# Side-chain substitutions in an antibody Fv directed at an archaeal L7Ae-family domain

A surface that mixes charged and nonpolar side chains asks a binder to cover the nonpolar ones while finding partners for any charges it removes from water. The site studied here, on an archaeal ribosomal protein L7Ae/L30e/S12e/Gadd45 domain-containing protein, posed this problem across a helix, a strand and adjoining loops. All structures and binding effects were computed; none was measured.

Target sequence: MTLKDLVEAKKANKISYGINVVLKLAKKKKLGKNSRVFVCRDTREETLKELETAGVEFEVLKNKKDISRELELDFDSEVFLIN

Starting Fv: VH: QVQLVESGGGLVKPGGSLRLSCAASGFTFNILRMSWVRQAPGKGLEWVGRILLGDDGDTTDYAAPVKGRFTFSRDDSKNTLYLQMSSLKTEDTALYYCTTSQFSPSRGGGRKGYWGQGTLVTVSS VL: DIQMTQSPSSLSASVGDRVTITCRASQSVKKYLNWYQQKPGKAPKFLIYAASNLAGGVPSRFRGSGSGTDFTLTISSLQPEDFATYYCQQWYSSVYTFGQGTKVEIK

The predicted pose of the binder on its target:
Amino acid sequence: MTLKDLVEAKKANKISYGINVVLKLAKKKKLGKNSRVFVCRDTREETLKELETAGVEFEVLKNKKDISRELELDFDSEVFLIN
Amino acid sequence: QVQLVESGGGLVKPGGSLRLSCAASGFTFNILRMSWVRQAPGKGLEWVGRILLGDDGDTTDYAAPVKGRFTFSRDDSKNTLYLQMSSLKTEDTALYYCTTSQFSPSRGGGRKGYWGQGTLVTVSS
Amino acid sequence: DIQMTQSPSSLSASVGDRVTITCRASQSVKKYLNWYQQKPGKAPKFLIYAASNLAGGVPSRFRGSGSGTDFTLTISSLQPEDFATYYCQQWYSSVYTFGQGTKVEIK
């Protein structure tokens, strides 16, 4: 279910990657109600702490390599955003 | 919502061992961090240790008074976190809680930490 | 380990009073600080997350503030159900130290 939504967003070219885009939007209060933030289960603790202190709610995915494979990415990302 | 239930407490002599269980139910797949926290009768809260879930192997850290004597483990098939206690001392007597003790990370899970009701460990001759 | 010192250890106040509890860390914990409420015979309850984020279901009369070493929990208008012991906890280090607690008694 969560992965399905991410796959659909990838096909629609609507995924942003990485913590910096999320934190930038959170600081400017531009994360809307329809924004969804995701982290992988093996996200580093430091990354989780930055999201948590910024008050960002997130959903949890499988580990990075599984998500990279499922989305057919040639890189790993800890954090994903769908607007 | 998440529910945590501790078990395995009881009376044990100094030097003895016990294994505490923390059984989790509900939307548990979003939990990335768990702690054990204890409270001696009439005293404040004392953090015992934490486990970070979901990377290649769990990361564990323990409070100094229990380091080397207490060990976390888990059984994902049962959604259960264990606290193995050995070389128990009278100062380990407490009500033991498991807790997420963190801001809830998921939509629909709410912004609340979850605590069990605790399991009592008494270490006495 | 990072030591957390709460002040005061206990206080008495009337319904409607503004109550302030402080928590001081022995070194900076940035904003990695939680507040908990515990009533007699009950498990602790999560109040404030990451210094200033109100936990779900917690009344808006509770407010957390501070960063670094000095943190404050404020109850803007004390209610009878706020009789409890309050704890701060840092999670900056891998050893999540609690403060010793502040008991709030209703007159």

The prefixes H: and L: mark the binder's heavy and light chains, and unprefixed residues belong to the target. Numbering is sequential along each chain. Each trial modified the parent sequence, meaning the best design up to that point, and substitutions were carried forward only where stated.

## Heavy-chain loops around Arg41, Glu45 and the strand

Trial 1 put tyrosine in place of H:Leu32, a CDR-H1 residue resting against Arg41, Leu48 and Val60. Relative to the parent sequence, predicted binding was worse. The tyrosine held no steady contact, suggesting that its ring fitted poorly in the space leucine had filled.

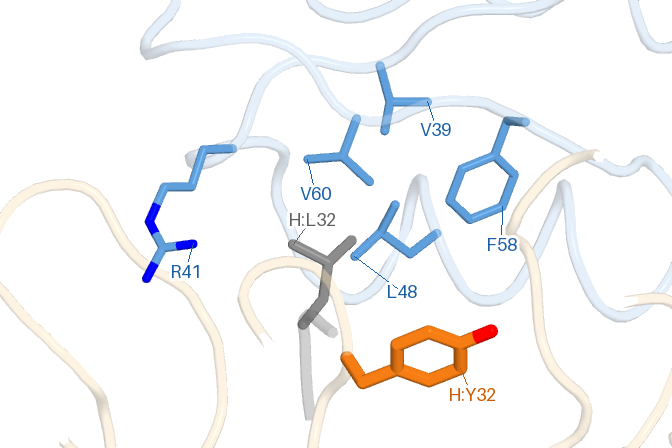
Tyrosine (orange) in place of H:Leu32 (gray), with target residues including Arg41, Leu48 and Val60 (blue). Each close-up shows one of several predicted models, with close polar atoms joined by dashes; the description keeps to bonds found in a majority of the models.

Trial 2 put asparagine in place of H:Asp55, which lay against Asp42 from CDR-H2. Computationally, this binder compared favorably with the parent sequence, and the substitution was kept. Asparagine only grazed Arg41, so the gain may have come from removing a negative charge beside Asp42.

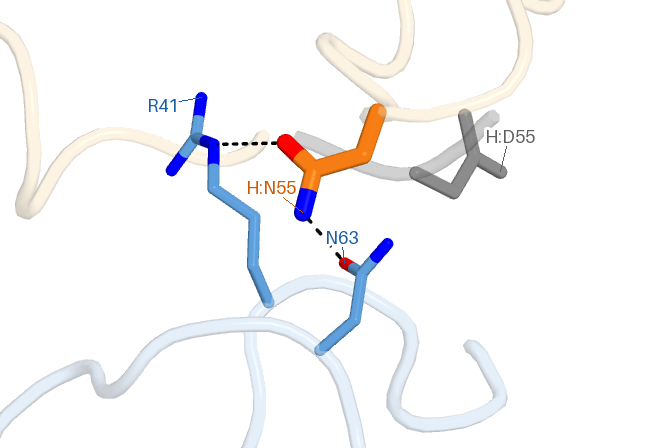
Asparagine in place of H:Asp55, with Arg41 and Asn63, the old binder overlaid on the new pose.

Trial 3 tested leucine in place of H:Arg50, a CDR-H2 residue salt-bridged to Glu45. The predicted effect on binding was unfavorable. Leucine made no lasting contact, and losing the ion pair without a replacement was the likely cost.

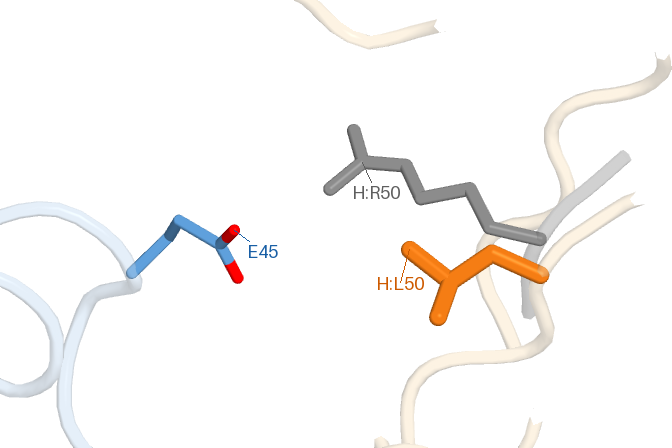
Leucine in place of H:Arg50, with Glu45.

Trial 4 introduced aspartate in place of H:Arg107 in CDR-H3. The arginine hydrogen-bonded to the Ser35 backbone and lay against Glu59 and the like-charged Arg36. Predicted binding went down. Aspartate found no steady partner, so the lost contacts apparently outweighed any relief of repulsion.

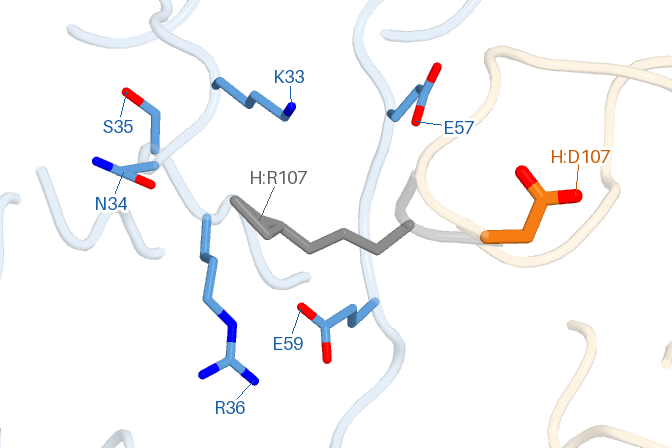
Aspartate in place of H:Arg107, with Ser35, Arg36 and Glu59.

Trial 5 combined arginine in place of H:Leu52, which touched Glu45, with methionine in place of H:Gly54, which had no steady contact. Against the parent sequence, modelled binding was better, and both CDR-H2 substitutions were kept. H:Arg52 took over the Glu45 salt bridge from H:Arg50 and hydrogen-bonded to the Arg41 and Thr43 backbones, while methionine settled against Asp42. Either charge pairing or added packing could have contributed.

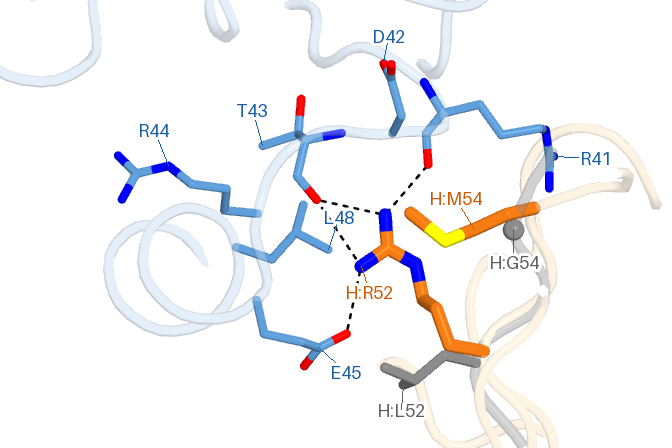
Arginine and methionine in place of H:Leu52 and H:Gly54, with Arg41, Asp42, Thr43 and Glu45.

## The Val60 strand, the helix and their borders

Trial 6 put threonine in place of H:Leu32, tyrosine in place of H:Arg52 and valine in place of H:Met54, altering the contacts just described. It also put glycine in place of L:Tyr32, which covered Lys49 and Thr53 from CDR-L1. Computationally, the variant bound comparably to the parent sequence, which was retained. In a shifted pose, threonine and glycine made little or no contact, but tyrosine hydrogen-bonded to Glu45, the valine backbone bonded to Arg41, and H:Arg50 regained its salt bridge. Gains and losses plausibly cancelled.

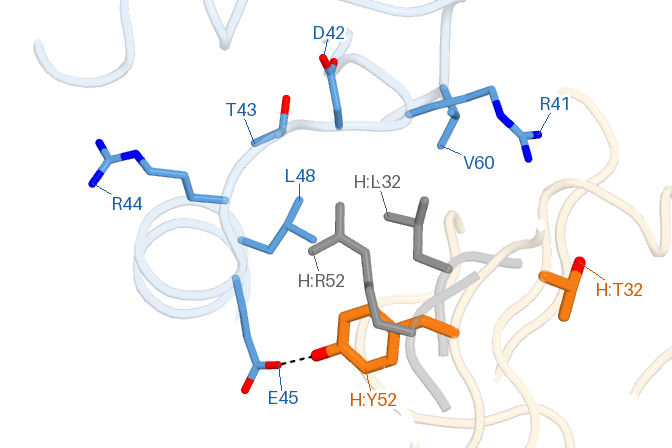
Tyrosine and threonine in place of H:Arg52 and H:Leu32, with Arg41, Glu45, Leu48 and Val60.

Trial 7 put tryptophan in place of H:Ile31 and proline in place of H:Leu53, both of which bonded to Arg41 through their backbones. It added alanine in place of H:Leu32 and asparagine in place of H:Arg107, then touching Glu59. The predicted effect was strongly unfavorable. No reliable pose emerged, so contacts could not explain the result.

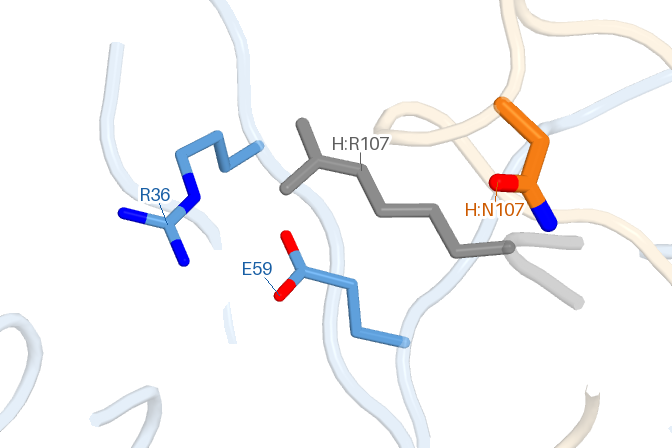
Asparagine in place of H:Arg107, with Arg36 and Glu59, the variant overlaid on the earlier pose.

Trial 8 paired asparagine in place of H:Met54, beside Asp42, with glutamate in place of H:Pro105. This CDR-H3 proline touched Gly55 and Glu57 and shared a backbone hydrogen bond with Phe58. Computed binding declined. Asparagine merely brushed the target, and glutamate held no contact. An acid may have been unwelcome near Glu57, although neither substitution was tested alone.

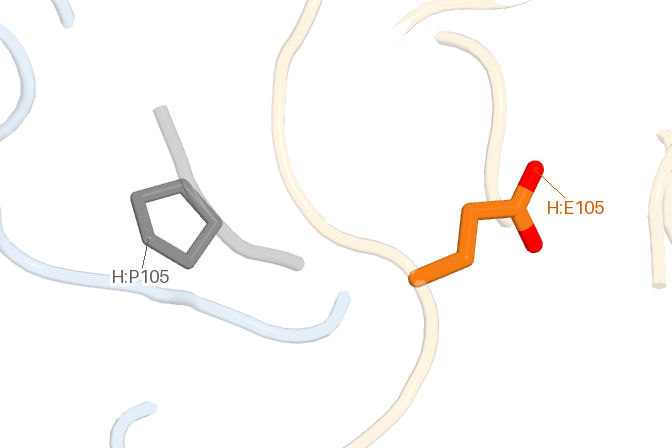
Glutamate in place of H:Pro105, the old binder overlaid on the new pose.

Trial 9 reworked CDR-H1 around Arg41, with isoleucine in place of the noncontacting H:Thr28, arginine in place of H:Ile31 and isoleucine in place of H:Leu32. It also put glycine in place of L:Tyr92, whose backbone bonded to Lys49. Relative to the parent sequence, predicted binding was far worse. Glycine preserved that bond, but the pose moved, H:Ile32 made no steady contact and H:Arg52 lost its bonds to the target backbone. H:Arg31 reached Val60 yet sat near Arg41, so repulsion may have compounded the lost packing.

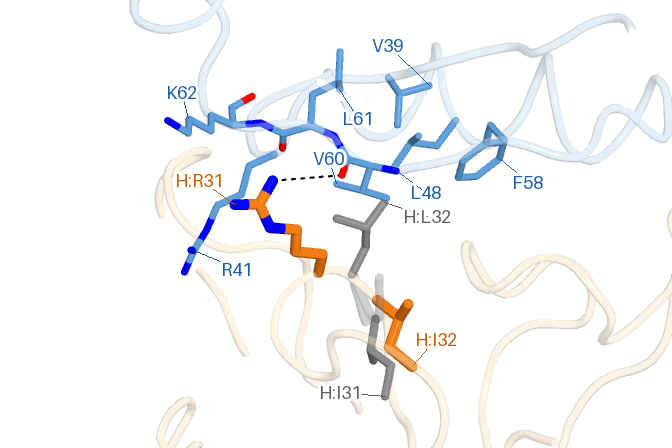
Isoleucine and arginine in place of H:Leu32 and H:Ile31, with Arg41, Leu48 and Val60.

Trial 10 put aspartate in place of H:Asn30, which bonded to the Val60 backbone, and alanine in place of H:Ser104, a marginal contact. It added valine in place of H:Pro105, at Phe58, and phenylalanine in place of L:Tyr32, on the helix. Computationally, the binder compared unfavorably with the parent sequence. The pose shifted: the aspartate backbone bonded to Arg41, valine only skimmed Phe58 and Val60, and phenylalanine retained Lys49 alone. A looser hold along the strand was one possible cause.

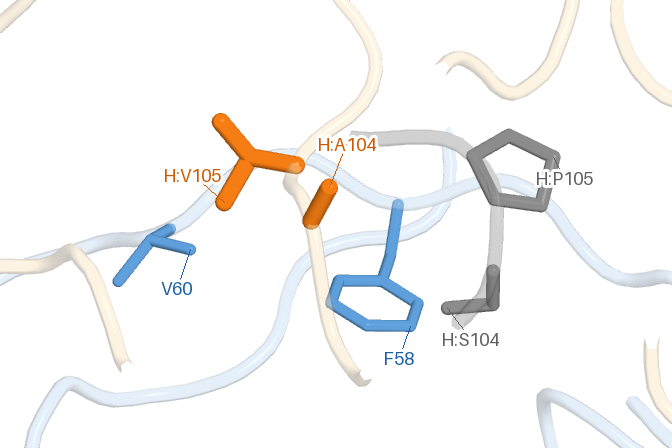
Valine and alanine in place of H:Pro105 and H:Ser104, with Phe58 and Val60, the old binder overlaid on the new pose.

## The CDR-H2 edge near Asn63

Trial 11 tested valine in place of H:Asp56, which grazed Asn63. The predicted effect on binding was unfavorable. Valine made the same faint contact, but H:Arg52 lost its bonds to the Arg41 and Thr43 backbones, suggesting an indirect effect on the loop in this sequence context.

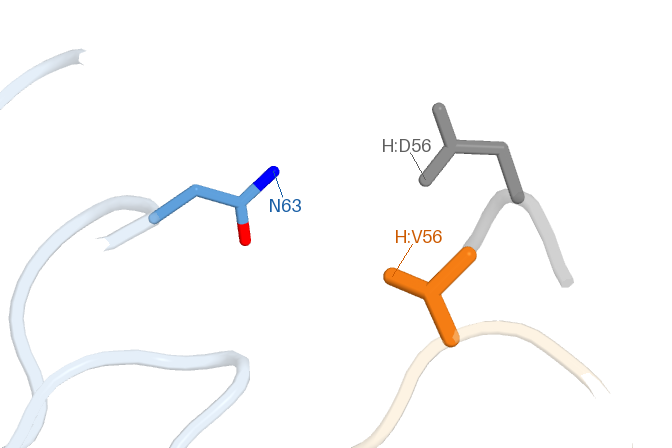
Valine in place of H:Asp56, with Asn63, the old binder overlaid on the new pose.

Trial 12 combined aspartate in place of H:Asn55 and valine in place of H:Asp56, both marginal contacts. It added aspartate in place of the noncontacting H:Gly113 in CDR-H3, and alanine in place of L:Tyr32, over Lys49 and Thr53. Predicted binding went up, and all four were kept. In a new pose, the restored H:Asp55 formed a salt bridge with Arg41 and H:Arg50 rejoined Glu45, while the other three new residues made little or no contact. Two residues disfavored in single comparisons thus belonged to an improved combination, perhaps because their surroundings had changed.

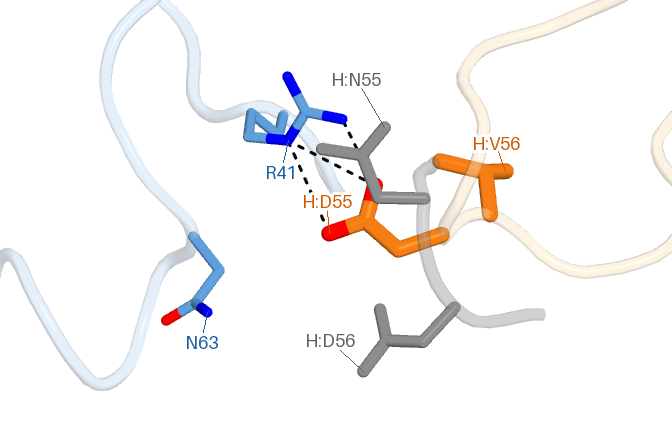
Aspartate and valine in place of H:Asn55 and H:Asp56, with Arg41 and Asn63.

## Contacts around Glu52 and Gly55

Trial 13 put glutamate in place of H:Ile31, now against Val60, and tyrosine in place of H:Gln102, which hydrogen-bonded to Glu52. It added methionine in place of H:Phe103, which covered Glu45, Leu48, Lys49 and Glu52, and lysine in place of H:Arg111, salt-bridged to Glu52. Against the parent sequence, modelled binding was far worse. Tyrosine held no contact, and backbone hydrogen bonds from H:Met103 to Glu52 and H:Gly110 to Glu57 were absent. Since the salt bridge and most packing survived, lost hydrogen bonds were a plausible cause.

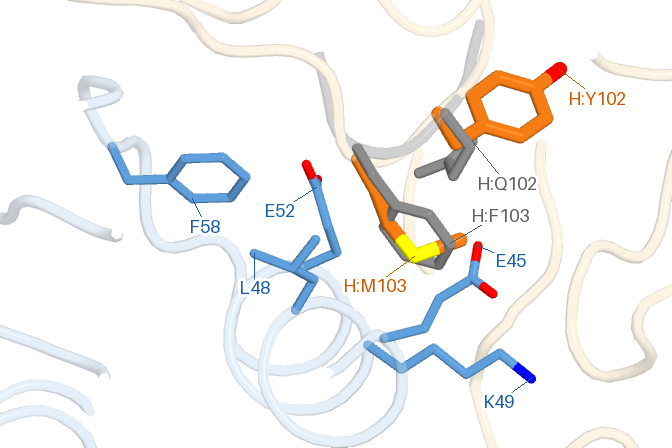
Methionine and tyrosine in place of H:Phe103 and H:Gln102, with Glu45, Leu48, Lys49 and Glu52.

Trial 14 put phenylalanine in place of H:Leu53, against Arg41, and asparagine in place of the lightly engaged H:Ser104. It added lysine in place of framework residue L:Tyr49, hydrogen-bonded to the Gly55 backbone, and aspartate in place of L:Asn53, which grazed Gly55. Computationally, the binder compared very unfavorably with the parent sequence. Of the four, only aspartate still brushed the target, and H:Gln102 lost its Glu52 bond as the pose moved. Losing several supports together probably mattered.

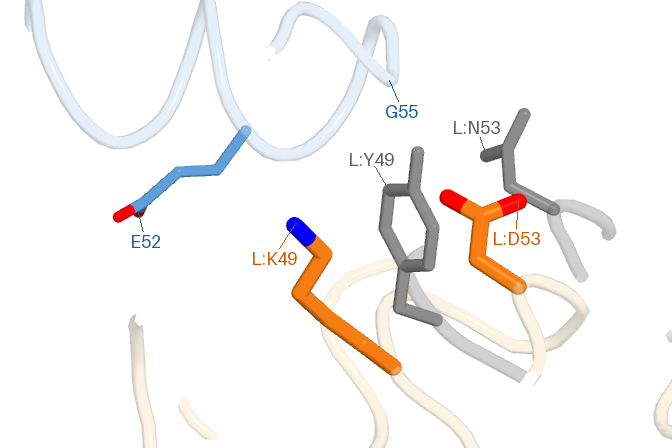
Lysine and aspartate in place of L:Tyr49 and L:Asn53, with Glu52 and Gly55.

Trial 15 put histidine in place of H:Arg50 and tyrosine in place of H:Arg111, salt-bridge partners of Glu45 and Glu52, respectively. The predicted effect was strongly unfavorable. Both bridges disappeared, and H:Phe103 slipped off Glu45 and Leu48. H:Arg33 paired with Glu52, but apparently could not offset the loss of two positive charges.

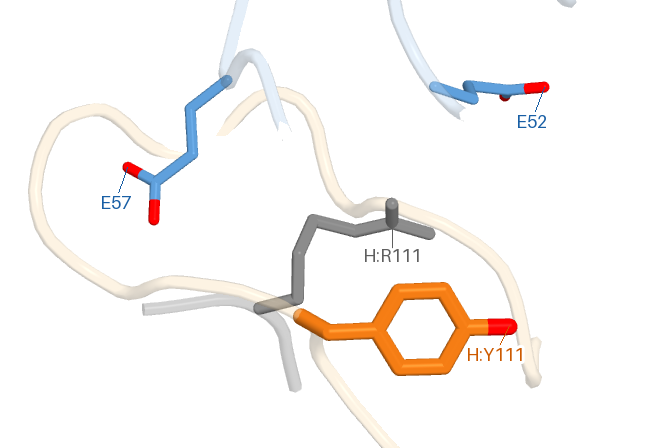
Tyrosine in place of H:Arg111, with Glu52 and Glu57.

## The interface as a whole

The best design came from trial 12 and was predicted to bind far better than the starting Fv, with a confidently modelled interface. It differed by H:Arg52, H:Met54, H:Val56, H:Asp113 and L:Ala32.

Final Fv: VH: QVQLVESGGGLVKPGGSLRLSCAASGFTFNILRMSWVRQAPGKGLEWVGRIRLMDVGDTTDYAAPVKGRFTFSRDDSKNTLYLQMSSLKTEDTALYYCTTSQFSPSRGGGRKDYWGQGTLVTVSS VL: DIQMTQSPSSLSASVGDRVTITCRASQSVKKALNWYQQKPGKAPKFLIYAASNLAGGVPSRFRGSGSGTDFTLTISSLQPEDFATYYCQQWYSSVYTFGQGTKVEIK

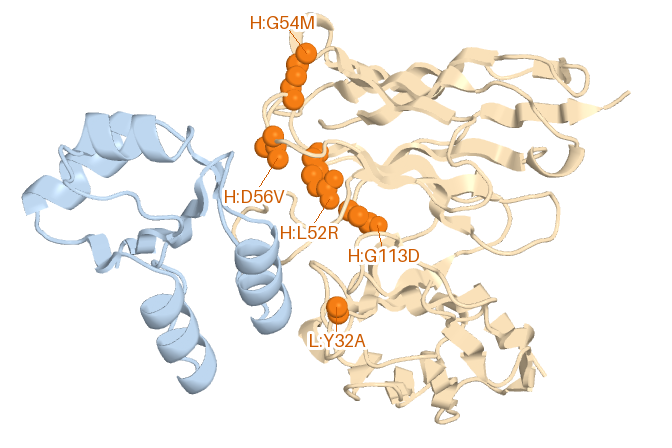
The final complex, with the target pale blue, the binder pale orange and side chains differing from the start as orange spheres.

The predictions favored positive charges facing the helix glutamates: H:Arg33, H:Arg50 and H:Arg52 at Glu45, and H:Arg111 at Glu52. In the best model, aromatic H:Phe103 covered the helix, polar H:Gln102 bonded to Glu52, and Arg41 met both acidic H:Asp55 and nonpolar H:Leu53. Nonpolar H:Ile31 and H:Pro105 covered Val60, while aromatic L:Tyr49 and L:Trp91 engaged Gly55 and Lys49, respectively.

The predictions disfavored removing a glutamate's partner without replacement, tyrosine in place of H:Leu32, aspartate in place of H:Arg107, and combinations that replaced H:Pro105 or stripped hydrogen bonds from Glu52. Several of these preferences rested on grouped substitutions or a single pose, and could change when the binder shifts.